User: Here is the target, a branched-chain amino acid ABC transporter ATP-binding protein: MLEVKNINVAYGKIQVIWDLSLNIGNEVVGIFGPNGAGKTTLINAIVGIVKARSGQITFDGQPIHNLDTHRIARDGIVVVPQNRELFPAMTVKENLRLGASYIPHARGHMEESLEYVYSLFPILKEREKQLAGTMSGGQQRMLVIGRALMSRPKMLILDEPSLGLQPSLVTELFQKLKEIKESGMVILLAEQNVRQGLKVIDRGYVMENGRIALEGSIEQLSKDENIRRAYLGV

And here is the starting design, an 83-residue minibinder: MSEIDKVIAKIARLMVRLSILSMNIMNYFADPESAEGQGLLYHAKKYFGGKSVEELVELRKESKKQFEEAFKRLQELEKEAAQ

In silico complex, binder last:
Amino acid sequence: MLEVKNINVAYGKIQVIWDLSLNIGNEVVGIFGPNGAGKTTLINAIVGIVKARSGQITFDGQPIHNLDTHRIARDGIVVVPQNRELFPAMTVKENLRLGASYIPHARGHMEESLEYVYSLFPILKEREKQLAGTMSGGQQRMLVIGRALMSRPKMLILDEPSLGLQPSLVTELFQKLKEIKESGMVILLAEQNVRQGLKVIDRGYVMENGRIALEGSIEQLSKDENIRRAYLGV
Amino acid sequence: MSEIDKVIAKIARLMVRLSILSMNIMNYFADPESAEGQGLLYHAKKYFGGKSVEELVELRKESKKQFEEAFKRLQELEKEAAQ
Repeated sequence: MLEVKNINVAYGKIQVIWDLSLNIGNEVVGIFGPNGAGKTTLINAIVGIVKARSGQITFDGQPIHNLDTHRIARDGIVVVPQNRELFPAMTVKENLRLGASYIPHARGHMEESLEYVYSLFPILKEREKQLAGTMSGGQQRMLVIGRALMSRPKMLILDEPSLGLQPSLVTELFQKLKEIKESGMVILLAEQNVRQGLKVIDRGYVMENGRIALEGSIEQLSKDENIRRAYLGV
Repeated sequence: MSEIDKVIAKIARLMVRLSILSMNIMNYFADPESAEGQGLLYHAKKYFGGKSVEELVELRKESKKQFEEAFKRLQELEKEAAQ
């Protein structure tokens, strides 16, 4: 599905990603690490916001590392960024429909996608005429994810989706991510919340200082003493 | 290229601009001295004519307004095409 081979990514002379490789099949893959490990920069390189200075990124066997972001999005890679990219003066339903409107293959399935999103997040249907700016922070997070699903992605990338949420909302969010996984969605999940992430992923990577420090299955990651010590409070 | 297609293309370009600005502005204000915080200054020079941080914050705000206008225009065009 996605292959990242030996990429190096810098902002001018300041290098963030160092000879990094990973892959994602028909599965849910976690990328864990502290703030500043380079998770967002890696995501931005995959979706064309920043160009890797070297290495290759392929999606379904096709090189994407030189494509513009809008082309990568039309090829089926969609990111839910760490911040909330909502249009607060538009309604909930308008924000959702937007996710399909600029993706040709999604526009033809608008009503089907909307029904799926409403089944996943019933609060969004309940509040569909409400302005997005008046929703709670947790509801806005659900709306951003719902909008991304409206584009009918082949691969969904989530950049720290639980950041800043109250614990009960974090639990609810990860339960919804598990539902999305069960529908067959390919997911790249960047998170600091290893405990919750392990409940959703199939396998994962740990990033440190722009490099892959560890790769393993959920079983290997949950039993690793360094992960338990650093992220699980043991 | 139809007017609907032109508006869709504009929306797509504005989404890319908003993605770049939102990510880089967030990283800058979280830690302006970090490598990722410095990304805003890099993108400012390379893609935004050397605009200041303040000008980029305003550009993001203006771009969101332009996006909302473009989307409403798309809704109008979609209604006209359905008649």

Where does it sit on the target?

Model: Binder helix 1 runs across target residues Ile49, Gln82, Phe87 and Tyr102. Helix 2 meets the target around Tyr11 and Thr41, while helix 3 lies along its Glu85, Phe87, Met90 and Arg107. All structures and effects on binding described here come from computational prediction, not laboratory measurement. Each mutant is compared with the baseline, meaning the best design so far.

User: Would the H43L mutant bind better or worse than the starting design?

Model: Neither; it is predicted to bind about the same. Binder His43, on helix 2, hydrogen bonds to the backbone of target Ile49. Leucine instead rests against target Tyr11 and Ile49, and binder Asn24 gains a hydrogen bond to target Asn44. The gains and the loss seem to cancel.

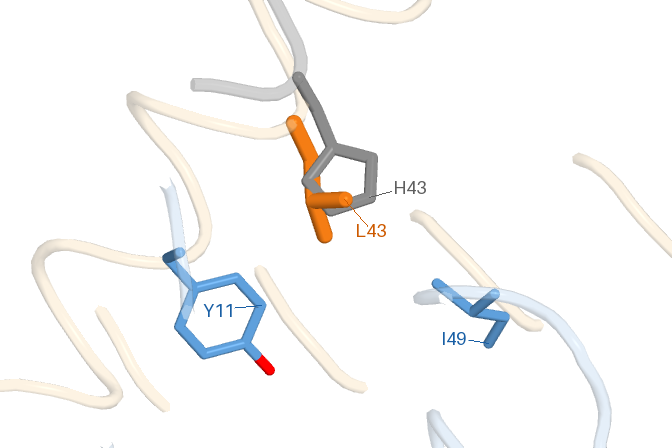
H43L beside target Tyr11 and Ile49, with the old side chain gray, the new one orange and target residues blue. Here and below, any dashes link polar atoms that lie close in one sampled model; the discussion ignores those that don't recur across predictions.

User: Would you keep H43F or drop it?

Model: Either way; predicted binding hardly shifts, so the baseline stands. Phenylalanine makes the same exchange as leucine, giving up the backbone hydrogen bond for contact with target Tyr11 and Ile49. Its larger ring brings no evident advantage.

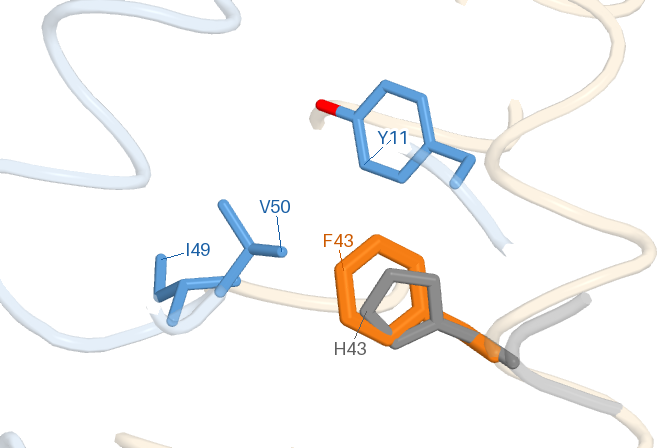
H43F with target Tyr11, Ile49 and Val50.

User: Would E68D hurt how this binder sticks to the target?

Model: Yes, it's predicted to hurt badly. Binder Glu68, on helix 3, lies against target Phe87 and Met90. Aspartate keeps the charge but is one carbon shorter, so reach may matter. The mutant cannot be placed reliably on the target, leaving its contacts unknown.

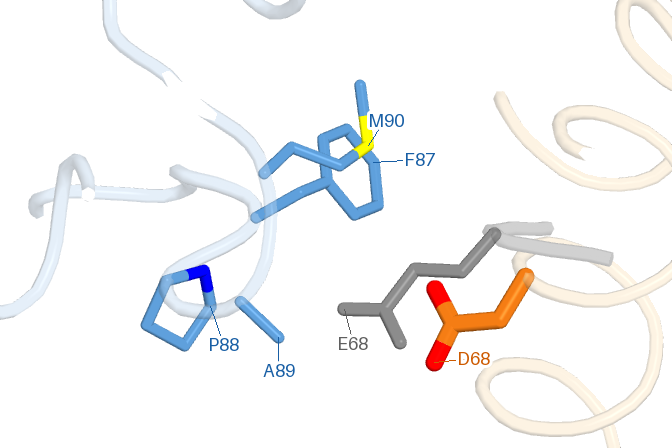
E68D with target Phe87, Pro88, Ala89 and Met90.

User: Would you expect S19L to help the binder engage the target?

Model: Yes, it is expected to help. Binder Ser19, on helix 1, only grazes target Ile49, whereas leucine nestles against target Ile49, Val79 and Pro81. It probably fills a nonpolar patch that the small, polar serine leaves uncovered. S19L joins the baseline.

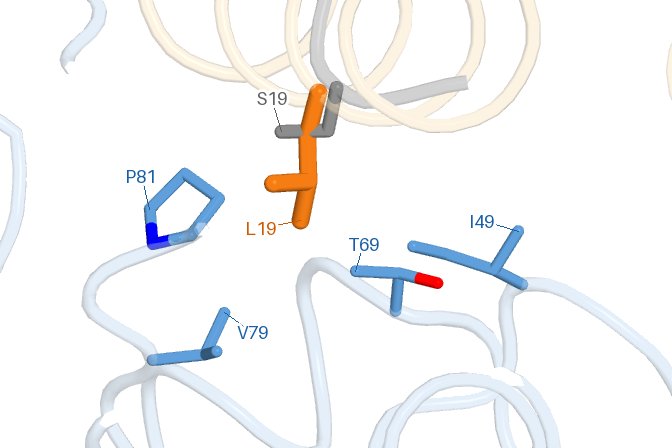
S19L among target Ile49, Thr69, Val79 and Pro81.

User: Would a mutant with both M23Q and Q75H bind better or worse than that baseline?

Model: About the same, by prediction, so neither is carried forward. On binder helix 1, Met23's contact with target Pro81 gives way to a glutamine hydrogen bond with target Asn44. On helix 3, Gln75 just brushes target Glu94, and histidine finds no lasting partner. Their separate effects are unknown.

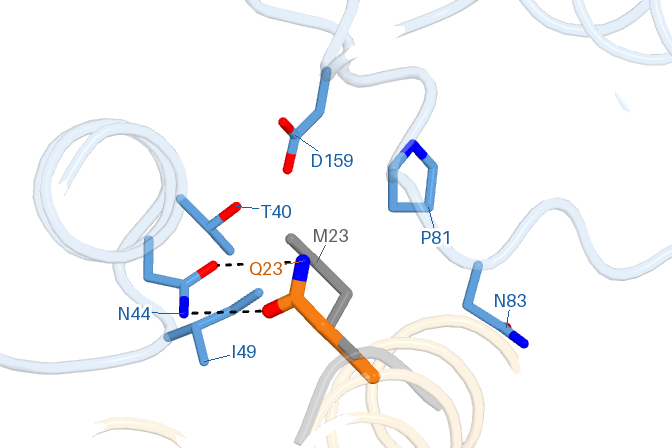
M23Q with nearby target residues, including Asn44 and Pro81.

User: With Leu19 now in the binder, would you keep H43L or drop it?

Model: Keep it; predicted binding improves greatly, and it joins the baseline. Binder His43 here touches target Tyr11 and hydrogen bonds to the target's Ile49 backbone; leucine packs against both residues. Binder Ser22 also gains contact with target Pro81, binder Met23 with target Val79, and binder Asn24 hydrogen bonds to target Asn44.

The same mutation is neutral alongside binder Ser19, so its benefit depends on Leu19. Both leucines touch target Ile49, and together they may seat helix 1 more snugly.

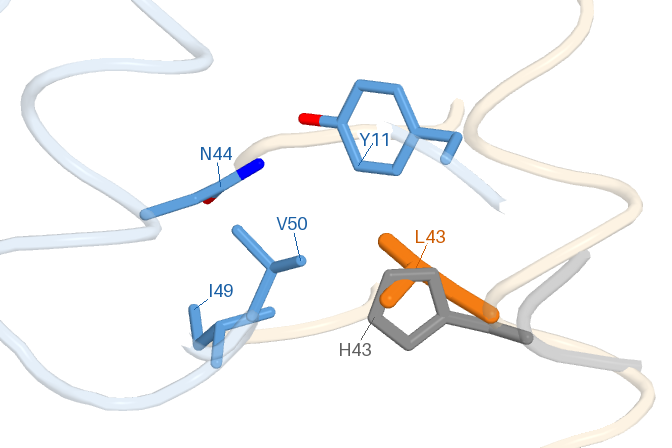
H43L with target Tyr11, Asn44, Ile49 and Val50.

User: Would E36Y hurt the binder's hold on the target?

Model: Yes, the predicted loss is large. Binder Glu36, on helix 2, fits against target Val16, Gly38 and Thr41, hydrogen bonding to that threonine's backbone and side chain. Tyrosine merely skims target Asn35 and Gly36, and binder Asn27 loses contact with target Thr40. The bulky ring probably cannot fit where the carboxylate accepts those bonds.

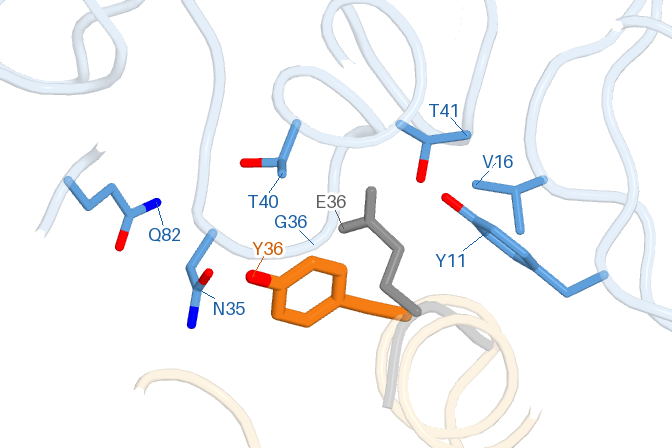
E36Y with target residues including Asn35, Gly36, Thr40 and Thr41.

User: Would you expect E36L to help engagement?

Model: No, it is expected to hinder engagement severely. Leucine touches target Thr40 but cannot replace the hydrogen bonds to target Thr41, and binder Asn27 again loses its contact. Since a smaller replacement also suffers, missing polar bonds are a likelier explanation than bulk alone.

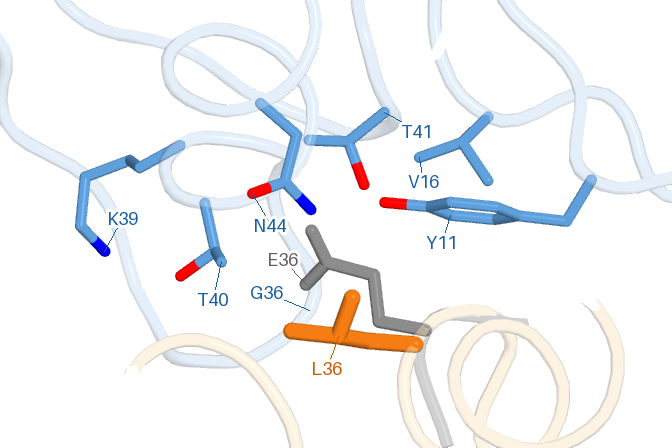
E36L with target residues including Val16, Thr40 and Thr41.

User: Would the L74E mutant bind better or worse than the baseline?

Model: Worse, according to the prediction. Binder Leu74, on helix 3, lightly touches target Ser101 and Arg107, and glutamate forms a salt bridge with that arginine. Elsewhere, binder Asn27 gains a hydrogen bond to target Thr40, while binder Met23 loses target Val79. The arginine already pairs with binder Glu78, so a second acid may add too little to offset the lost packing.

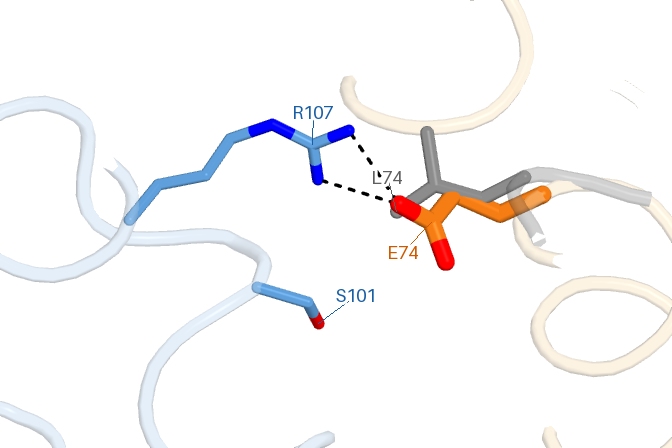
L74E beside target Ser101 and Arg107.

User: Would you keep E68Q or drop it?

Model: Either would do; computed binding stays level, and the baseline retains Glu68. Glutamine matches glutamate's length and preserves the packing against target Phe87 and Met90. Set beside E68D, this suggests that length matters more than charge here.

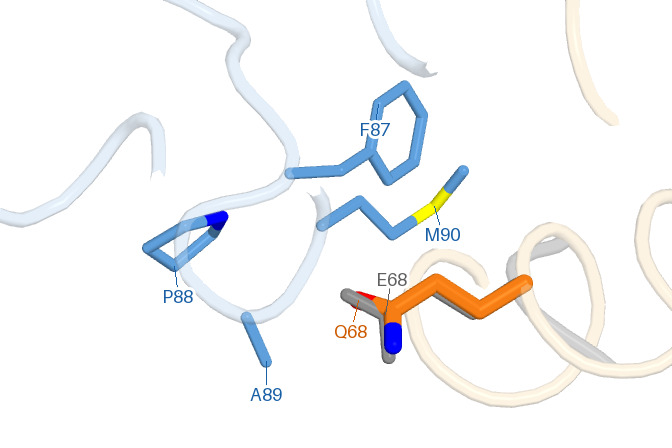
E68Q with target Phe87, Pro88, Ala89 and Met90.

User: Would E78F hurt how the binder sticks?

Model: Yes, it's predicted to hurt a great deal. Binder Glu78, near the end of helix 3, forms a salt bridge with target Arg107. Phenylalanine makes no stable contact, and binder Ile8 also loses touch with that arginine. The charge pair plausibly holds this edge of the interface together.

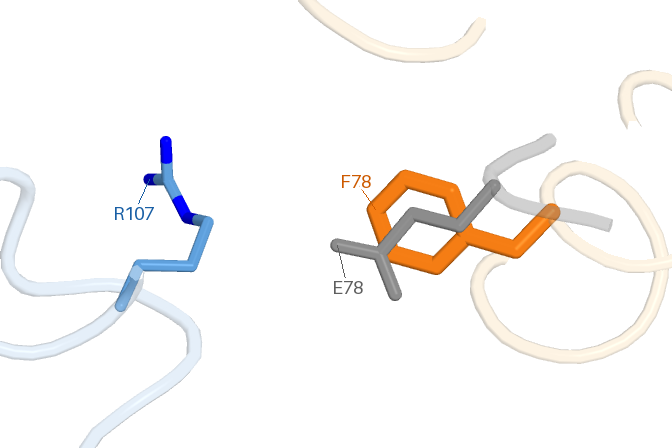
E78F beside target Arg107.

User: Would you expect M26P and F67I together to help?

Model: Yes, the pair is predicted to help, and both enter the baseline. On binder helix 1, Met26 lies against target Gln82 and Asn83, which proline scarcely reaches. On helix 3, isoleucine keeps Phe67's contacts with target Phe87 and Leu98. Binder Met15 picks up contact with target Phe87, and binder Glu68 hydrogen bonds to the backbone of target Ala89.

The binder may settle differently against that loop, but neither mutation can be credited alone. Proline usually destabilizes helices, so this is no general case for it.

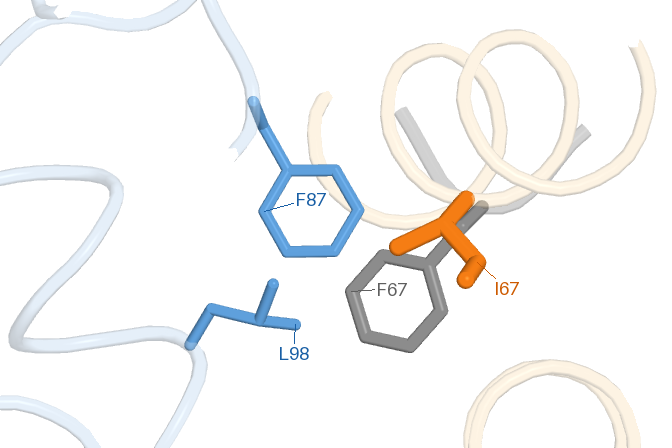
F67I with target Phe87 and Leu98.

User: Would R60S with E78D bind better or worse than this baseline?

Model: Neither; modelled binding is similar, so the baseline stays. Serine removes the salt bridge from binder Arg60, on helix 3, to target Glu85, while aspartate preserves the one to target Arg107. Binder Ala12 also loses target Tyr102, and binder Lys64 its hydrogen bond to the backbone of target Leu86. The contacts don't explain why these losses cost so little.

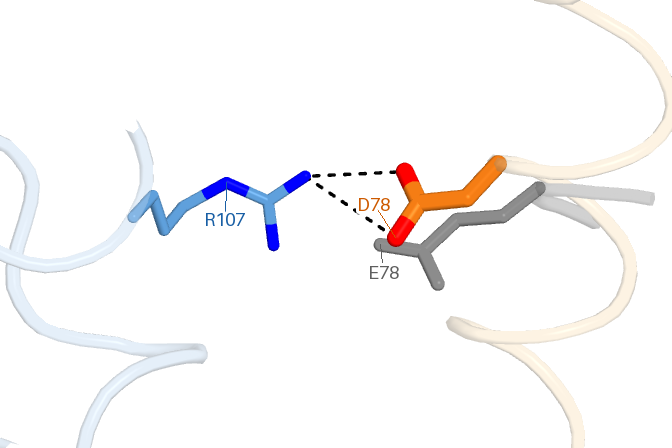
E78D beside target Arg107.

User: Would you keep or drop Y42L?

Model: Either way; predicted binding holds steady, and the baseline keeps Tyr42. This helix 2 residue covers target Tyr11 and Gly12. Leucine retains only the contact with Tyr11, which may be the part that counts.

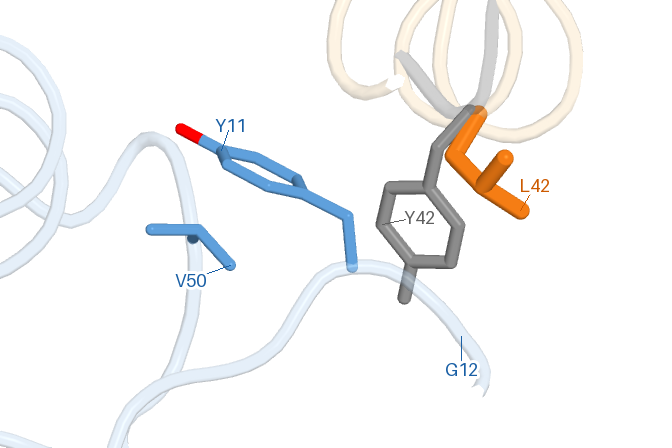
Y42L with target Tyr11, Gly12 and Val50.

User: Would M15E hurt binding?

Model: No, the prediction shows no real effect, so the baseline is unchanged. Binder Met15, on helix 1, spans target Phe87 and Tyr102, while glutamate touches only the tyrosine. Other binder residues also cover target Phe87, which may cushion the loss.

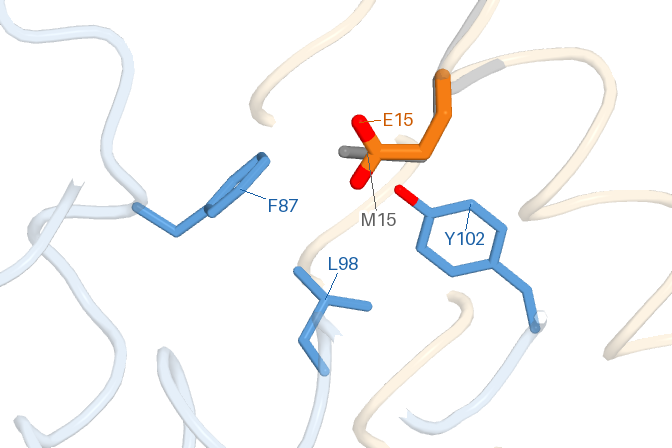
M15E with target Phe87, Leu98 and Tyr102.

User: Would you expect K64Q to help the binder engage?

Model: No, modelled engagement seems unaffected, and the baseline keeps Lys64. This helix 3 lysine forms a salt bridge with target Glu85, hydrogen bonds to the target's Leu86 backbone and touches its Phe87. Glutamine loses the bridge but retains the rest and adds contact with target Pro88, which may compensate.

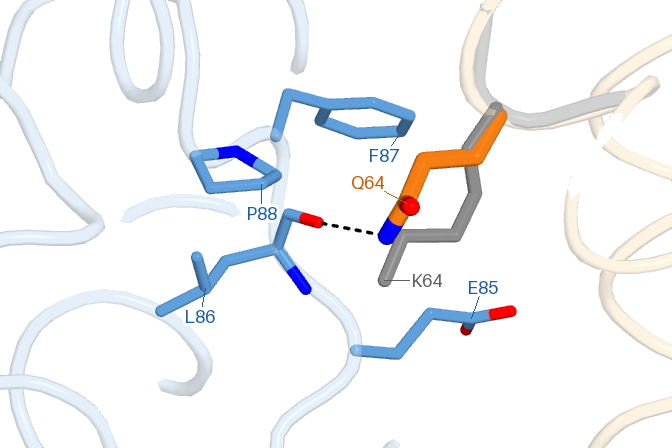
K64Q with target Glu85, Leu86, Phe87 and Pro88.

User: Which design ranks best overall?

Model: The one carrying S19L, M26P, H43L and F67I, which is predicted to bind far better than the start and has a confidently modelled interface. Its sequence is: MSEIDKVIAKIARLMVRLLILSMNIPNYFADPESAEGQGLLYLAKKYFGGKSVEELVELRKESKKQIEEAFKRLQELEKEAAQ

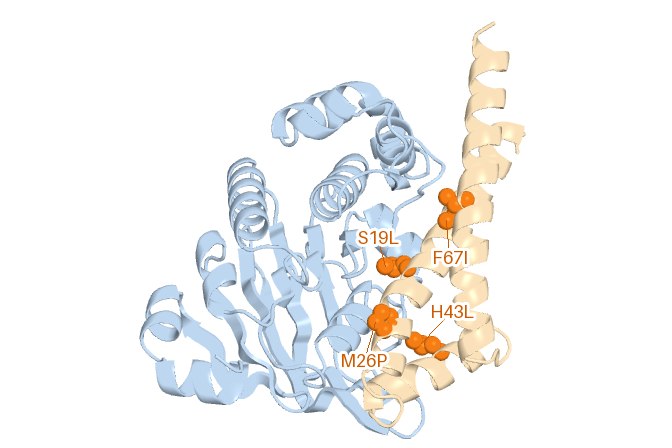
The whole final complex, with the target pale blue, the binder pale orange and side chains that differ from the start as orange spheres.

User: What does this target want from a binder?

Model: The predictions favor nonpolar packing around target Ile49, supplied by leucines at binder positions 19 and 43, with the latter paying off only alongside the former. They also favor binder Pro26 and Ile67, taken as a pair.

Three polar binder positions appear to carry much of the interface. Position 36 suits glutamate, hydrogen bonding to target Thr41. Position 68 needs the reach of glutamate or glutamine to meet target Phe87 and Met90. Position 78 suits an acid facing target Arg107. Binder positions 15, 42 and 64 tolerate the replacements described, as does 60 when changed together with E78D.

The predictions argue against hydrophobic replacements at binder positions 36 and 78, a shorter side chain at 68, and an extra acid at 74, even though that acid makes a new salt bridge.